Student: What surface does the binder cover on this target, a DUF6894 domain-containing protein from Belnapia?

Target sequence: MPRFFLHVRTDEDLISDPEGSELPDLISAQNEALVGLRQLVADSIRGSRIPVVQQIEIADEVGQILATVRFQDALQSLEADYRR

Starting binder, a 64-residue minibinder: MPEELTEREKEMVEFVRRRAEESNDASPSEIWDEFKEKFNSDENEELLQREFFKVLVYLFEKSQ

Computed backbone of the complex, before any changes:
Amino acid sequence: MPRFFLHVRTDEDLISDPEGSELPDLISAQNEALVGLRQLVADSIRGSRIPVVQQIEIADEVGQILATVRFQDALQSLEADYRR
Amino acid sequence: MPEELTEREKEMVEFVRRRAEESNDASPSEIWDEFKEKFNSDENEELLQREFFKVLVYLFEKSQ
Repeated sequence: MPRFFLHVRTDEDLISDPEGSELPDLISAQNEALVGLRQLVADSIRGSRIPVVQQIEIADEVGQILATVRFQDALQSLEADYRR
Repeated sequence: MPEELTEREKEMVEFVRRRAEESNDASPSEIWDEFKEKFNSDENEELLQREFFKVLVYLFEKSQ
């Protein structure tokens, strides 16, 4: 199975995913990133902090960015899916 | 959260939703800064921040 690295871009830095995840395909990695992004935002709200996560950047083993899941995708995922 | 939103809350939800749709680079902190400018006529940032969180939760619930 391919390995994807889900790096978290924040206002100040990029928090690297050092181990990655073995997932069947890029769509699976995008869904995992969407779930992770929603969790990060929920955690920030629970802690009474403005979320700092901007996006999750999905990379392959050589560091190429294959896709980006943005904060606004988490707010509009139903409408974005409808658009497809 | 109650199903009915106040007129102010409707305005806030609409603002955040449109800003998120219109921008390629809108981060939560950028939307928060613009939200503060749009709805803040005073210095009570903590109250405004709680309203912003309510809007985000509302939008997350609608997106699921």

Tutor: It covers a largely nonpolar patch: the target's helical V41, I45, F71 and L75, and loop residues I50 and P51. Polar R38, R70 and Q72 line the edges. All the structures and binding effects here come from computation rather than measurement. Each mutant changes the binder and is compared with the reference, the best design so far.

Student: Is P28->F/F53->N/L56->Q/F60->Q predicted to be better, worse or a tie?

Tutor: Far worse, with no reliable docking. In the reference, P28 sits against target P51, V53 and F71, while F53, L56 and F60 on the third helix cover target I45, I50 and L75 between them. Putting polar amides on that greasy face probably costs burial, though no single replacement can be blamed.

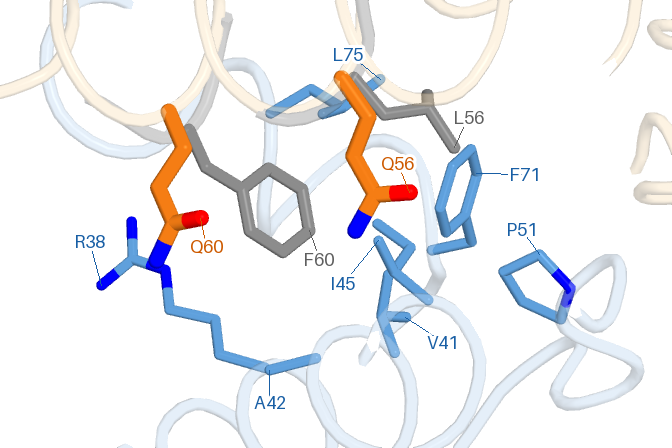
F60->Q and L56->Q, laid onto the earlier pose near target V41, I45 and L75, with old side chains gray, new ones orange and target residues blue. Here and below, any dashes link polar atoms that lie close in one sampled model; the text follows the consensus of the predictions, so the two can differ.

Student: In deciding what to keep, should we expect A20->N/L59->Q to bind worse than the reference?

Tutor: Yes, far worse, and its placement is uncertain. A20 in the first helix rests on target Q72, and L59 in the third on target L75. Both become larger or more polar, which plausibly disrupts close packing.

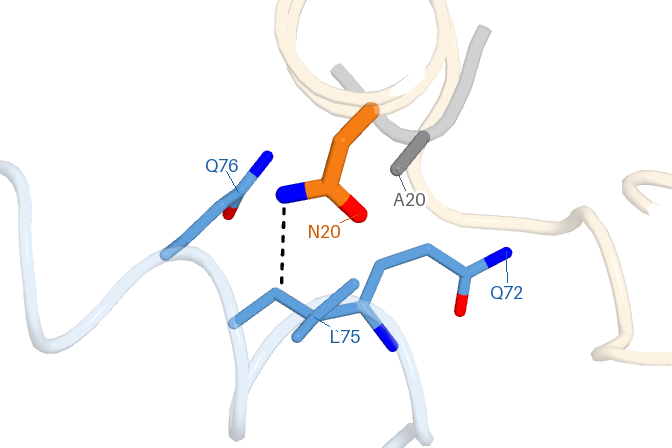
A20->N near target Q72, L75 and Q76.

Student: Stronger or weaker predicted binding for F52->H/F60->W/S63->E/Q64->M?

Tutor: Much weaker, with no dependable pose. F52 lies against target I50, F60 against R38, V41, A74 and L75, and S63 hydrogen-bonds to the target's A74 backbone. Terminal Q64 only grazes target R38. Added bulk or polarity could each be responsible.

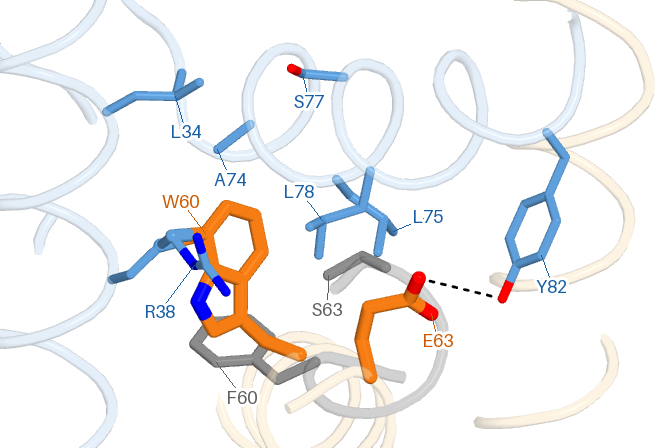
F60->W and S63->E near target R38, A74 and L75.

Student: Does E21->R/N24->D reduce predicted affinity?

Tutor: No, it seems steady. In the loop after the first helix, D24 trades a backbone hydrogen bond to target R70 for a salt bridge, while position 21 loosens its contact with target Q76. Exposed charge pairs compete with water, which may explain the lack of gain.

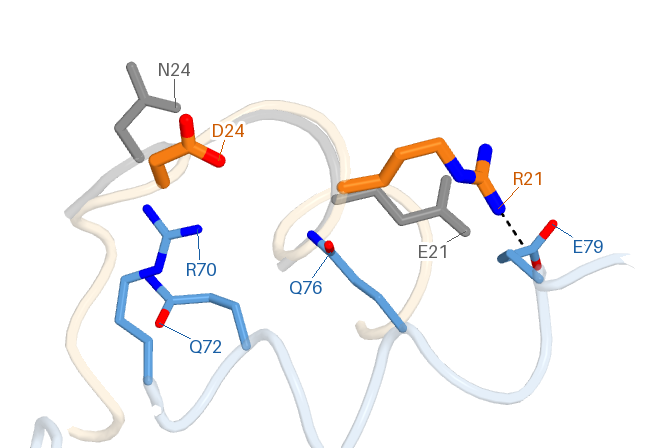
N24->D and E21->R near target R70, Q72 and Q76.

Student: How do the predictions class F60->L: affinity-enhancing, reducing or neutral?

Tutor: Enhancing, so it becomes the reference. Leucine meets the same target residues as phenylalanine, R38, V41, A74 and L75, and binder Q64 now settles against R38. The smaller, still nonpolar side chain presumably fits between the target's helices more comfortably.

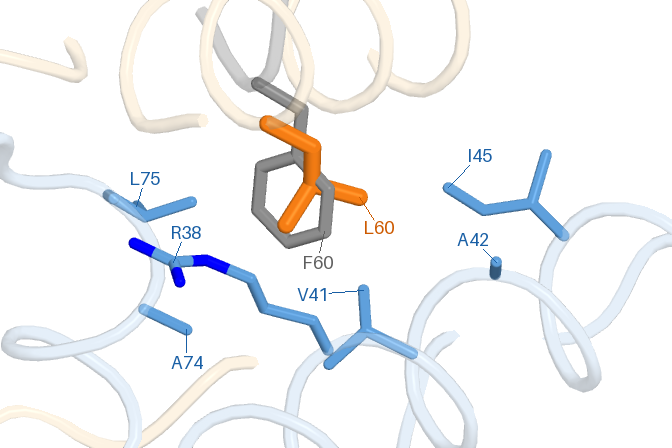
F60->L among target R38, V41, A74 and L75.

Student: What is the forecast for S27->G: better, worse or tie?

Tutor: A tie, so it is left out. This loop serine leans on target Q54, whereas glycine only brushes Q54 and F71. Binder N24 also loses its backbone hydrogen bonds to target R70 and Q72, apparently at little net cost.

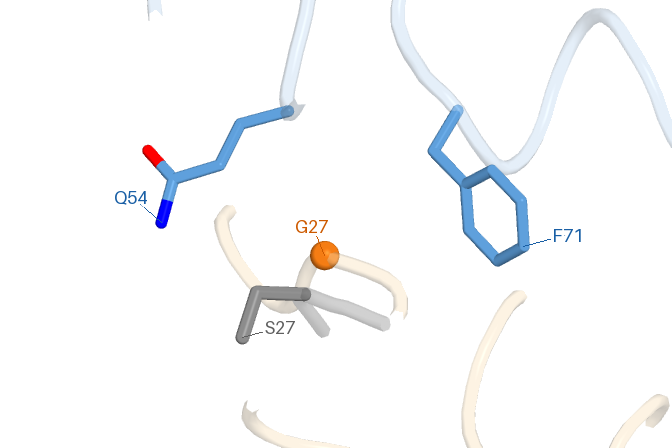
S27->G near target Q54 and F71.

Student: Would we expect P28->L/I31->M/L60->V/Q64->E to bind worse than the reference?

Tutor: Yes, far worse, and no convincing complex emerges. P28 and I31 both cover target F71, and L60 and Q64 both meet target R38. Three of the replacements stay nonpolar, so shape may matter: valine has less reach, and leucine lacks proline's rigid ring.

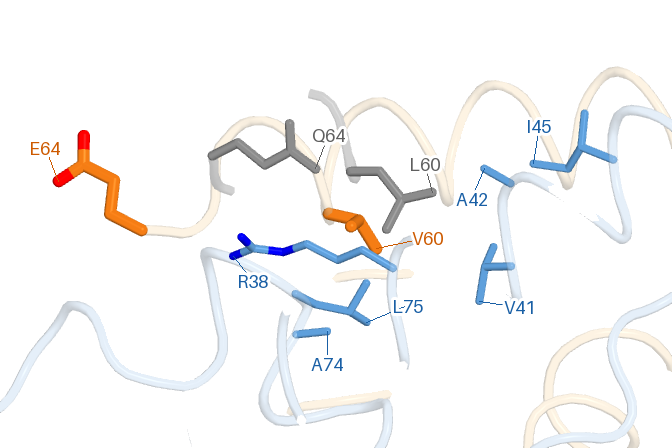
L60->V and Q64->E near target R38, V41 and L75.

Student: Which word fits the modelled binding of E21->D/D33->N/L60->F/S63->K, stronger or weaker?

Tutor: Weaker. In the reference, S63 hydrogen-bonds to target R38 and A74. Lysine loses those bonds and puts positive charge beside R38, while binder Q64 loses its contact there. Restoring F60 also undoes an earlier gain. Positions 21 and 33 have little or no target contact either way.

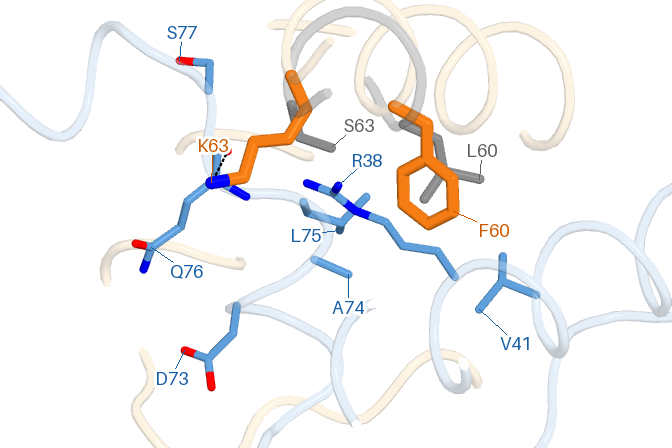
L60->F and S63->K near target R38, L75 and S77.

Student: Does S23->D/N24->R/I31->Y/S63->P lower the computed affinity?

Tutor: Yes, it seems to fall. D23 keeps its backbone bond to target Q72, and Y31 adds a hydrogen bond to Q72. R24 pairs with target D73 but sits near positive R70, which gains a salt bridge to binder D25. Proline, a poor helix residue, loses position 63's contacts, and Q64 leaves target R38. Those losses may outweigh the new bonds.

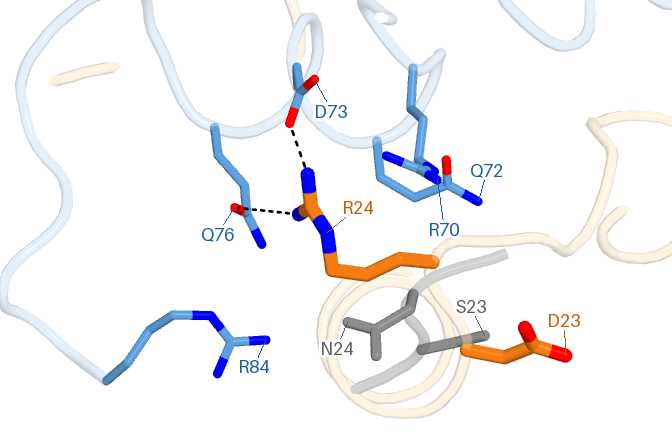
N24->R and S23->D near target R70, Q72 and D73.

Student: Is S29->N predicted to be enhancing, reducing or neutral?

Tutor: Neutral, and it is not kept. Near the start of the second helix, serine only skims target D11, I50 and P51. Asparagine hydrogen-bonds to D11, but that bond may be worth little more than one to water.

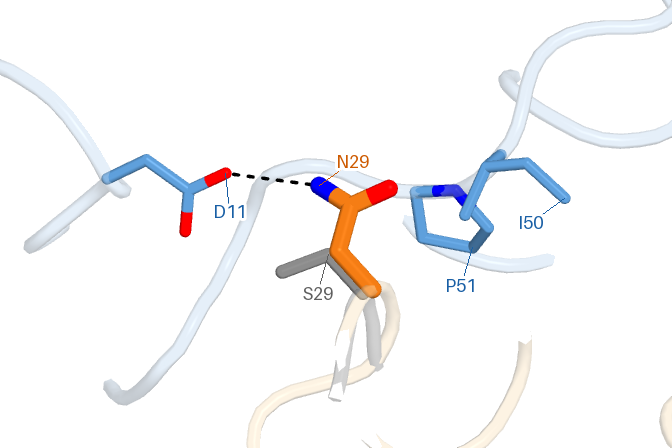
S29->N near target D11, I50 and P51.

Student: Give S29->Q/S63->A a predicted tag: better, worse or tie.

Tutor: Better, and both replacements carry forward. Q29 just brushes target I50. A63 gives up serine's hydrogen bonds to target R38 and A74 but still nestles against L75 and Q76. Alanine favors helices and has no hydroxyl to bury, which may help, though the two effects cannot be separated.

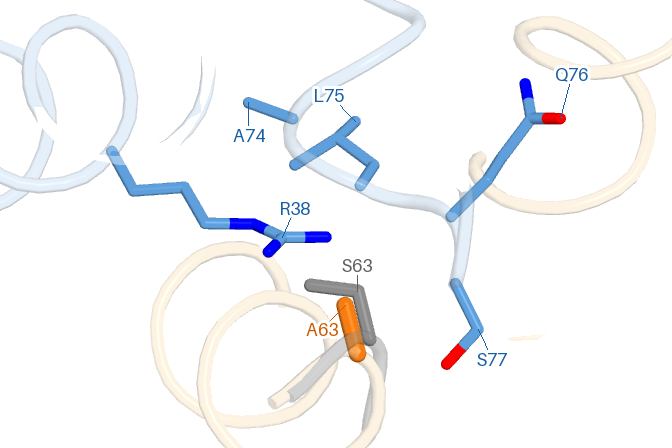
S63->A near target R38, A74, L75 and Q76.

Student: Before we keep or drop A20->Q/S23->N/L60->Y/A63->Y, is it expected to bind worse?

Tutor: Yes, far worse, with no trustworthy pose. A20 and S23 meet target Q72 in the reference, and L60 and A63 lie against target L75. Two tyrosines may overcrowd that end of the helix, although the new amides could contribute.

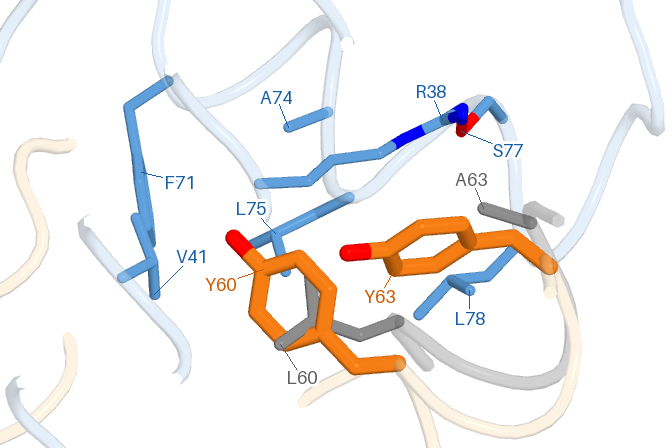
L60->Y and A63->Y near target R38, V41 and L75.

Student: Does S27->N/P28->A/L56->P/K62->A come out stronger or weaker in the predictions?

Tutor: Much weaker, and its docking is unresolved. L56 covers target I45, P51 and L75, and proline there probably distorts the third helix. Alanine also removes P28's ring from target P51, V53 and F71. S27 meets only target Q54, and K62 has no lasting contact.

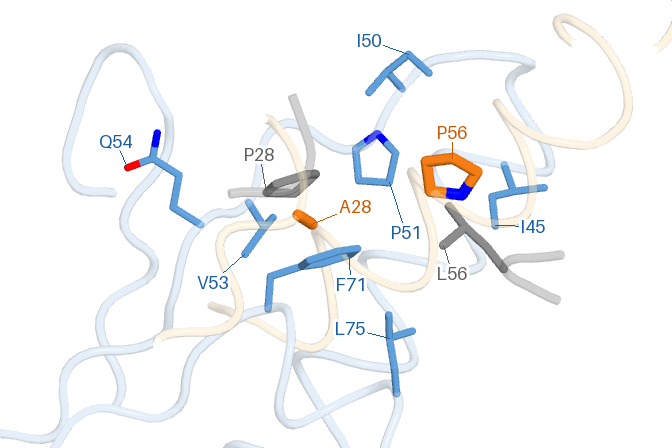
P28->A and L56->P, laid onto the earlier pose near target I45, P51 and F71.

Student: Is N24->D/A26->I predicted to reduce affinity?

Tutor: No, it seems unchanged, and the reference stays. D24 keeps asparagine's backbone hydrogen bonds to target R70 and Q72, which need no particular side chain. Loop position 26 only grazes target F71 and Q72, before and after.

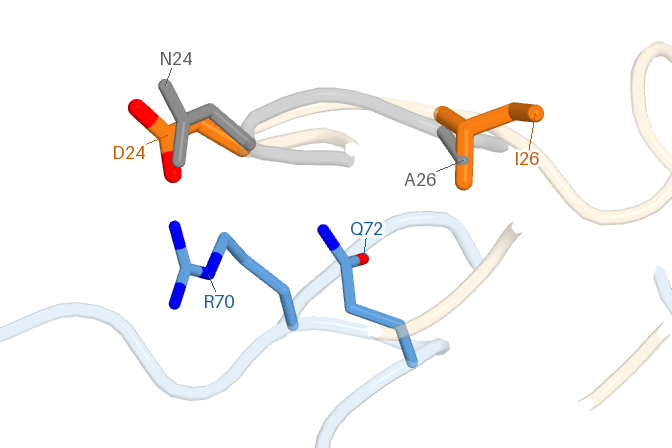
N24->D and A26->I near target R70 and Q72.

Student: And the predicted category for A26->I alone?

Tutor: Affinity-neutral, so it too is dropped. Isoleucine makes no more than alanine's glancing contact with target F71 and Q72. Extra nonpolar bulk presumably earns nothing unless it is buried.

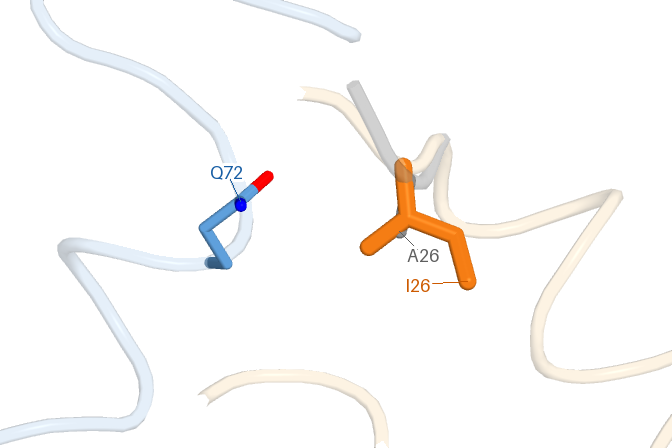
A26->I near target Q72.

Student: Better, worse or tie in the predictions for A20->L/E21->R/L47->T/F53->L?

Tutor: Better, making this the new reference. Alanine 20 met only target Q72, but leucine also reaches F71 and L75, a plausible source of the gain. L53 keeps phenylalanine's contacts with target I45 and the S48 to I50 loop. Positions 21 and 47 have little or no contact. Binder L56 loses target I45 and L75, and L60 loses V41, so the packing shifts, and the credit stays with the group.

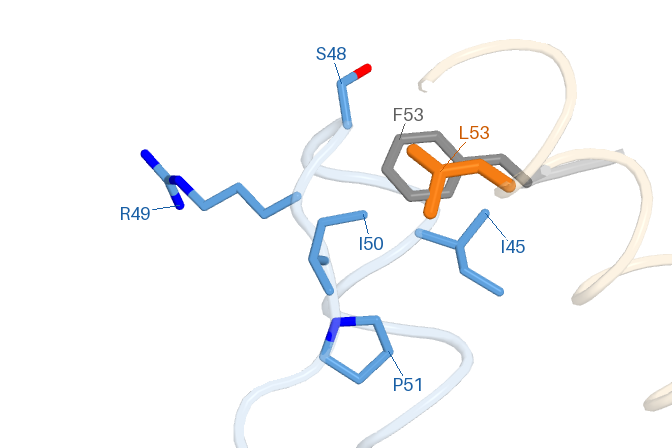
F53->L beside target I45, S48, R49 and I50.

Student: Should Q29->L/Q49->R/L59->I/K62->R be expected to bind worse than the reference?

Tutor: Yes, worse. L29 presses on target I50 but also on charged D11. Binder R49 keeps glutamine's contacts with the target's S48 backbone and I50, and I59 stays on target L75. Position 62 loses a faint touch on target S77, and A63 loses Q76. These small changes leave the cause unclear.

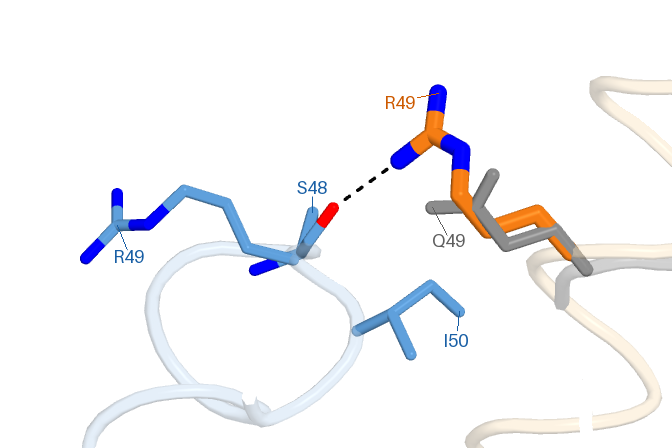
Q49->R near target S48, R49 and I50.

Student: Stronger or weaker predicted binding for N24->D/S27->G/V57->A/K62->Q?

Tutor: Stronger, and all four are kept. D24 retains the backbone bond to target R70 but not Q72, G27 eases off target Q54, and Q62 still just grazes target S77. A57 stays on target I45, which binder L56 regains, while Q29 now lies against target I50 and hydrogen-bonds to P51's backbone. The smaller alanine may let the helices settle closer. The two loop replacements brought no gain in earlier mutants, but nothing isolates the cause here.

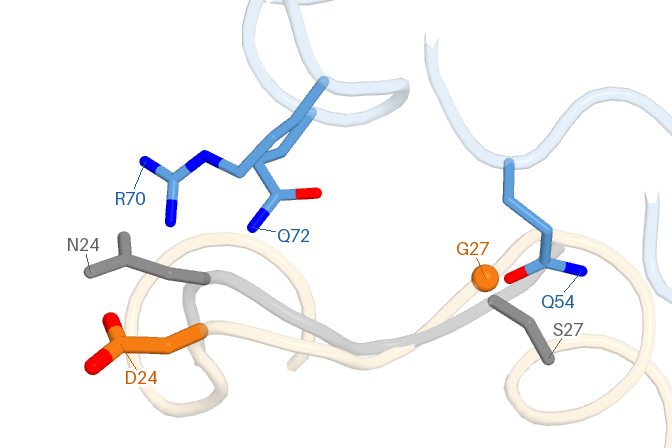
N24->D and S27->G near target Q54, R70 and Q72.

Student: Which design is best overall?

Tutor: That last mutant, predicted to bind far better than the start, with a confidently modelled interface.

Final sequence: MPEELTEREKEMVEFVRRRLRESDDAGPQEIWDEFKEKFNSDENEETLQREFLKVLAYLLEQAQ

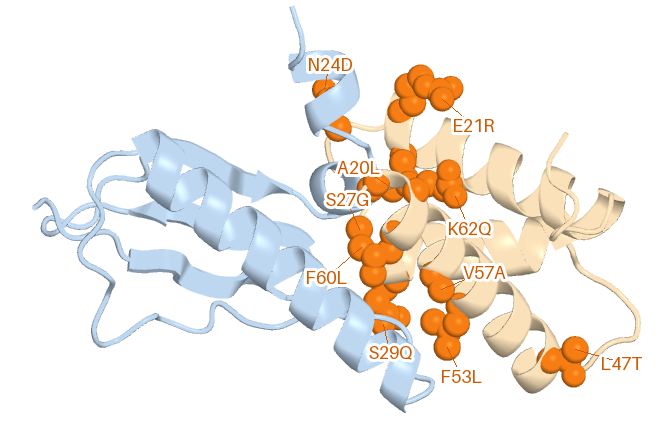
The final complex, with the target pale blue, the binder pale orange and side chains that differ from the start as orange spheres.

Student: So what does this target want from a binder?

Tutor: The predictions favor a continuous, well-fitted nonpolar face. Binder L20, P28 and I31 cover target F71. W32, F52 and L53 surround target I50, L56 and A57 meet I45, and L59, L60 and A63 cover L75. The clearest single lesson is leucine over phenylalanine at 60. Leucine at 20 and 53 and alanine at 57 and 63 are favored only as parts of groups.

Around the edge, binder 23 and 24 bond through their backbones to target Q72 and R70, and glutamines 29 and 49 bond to the target's loop backbone. Adding a rim salt bridge or hydrogen bond brings no predicted gain by itself.

The predictions argue against polar replacements on the nonpolar face, large aromatics at 60 and 63, positive charge beside target R38 or R70, proline in the third helix, and replacing P28. Most of those warnings come from combined mutants, so they remain inferences.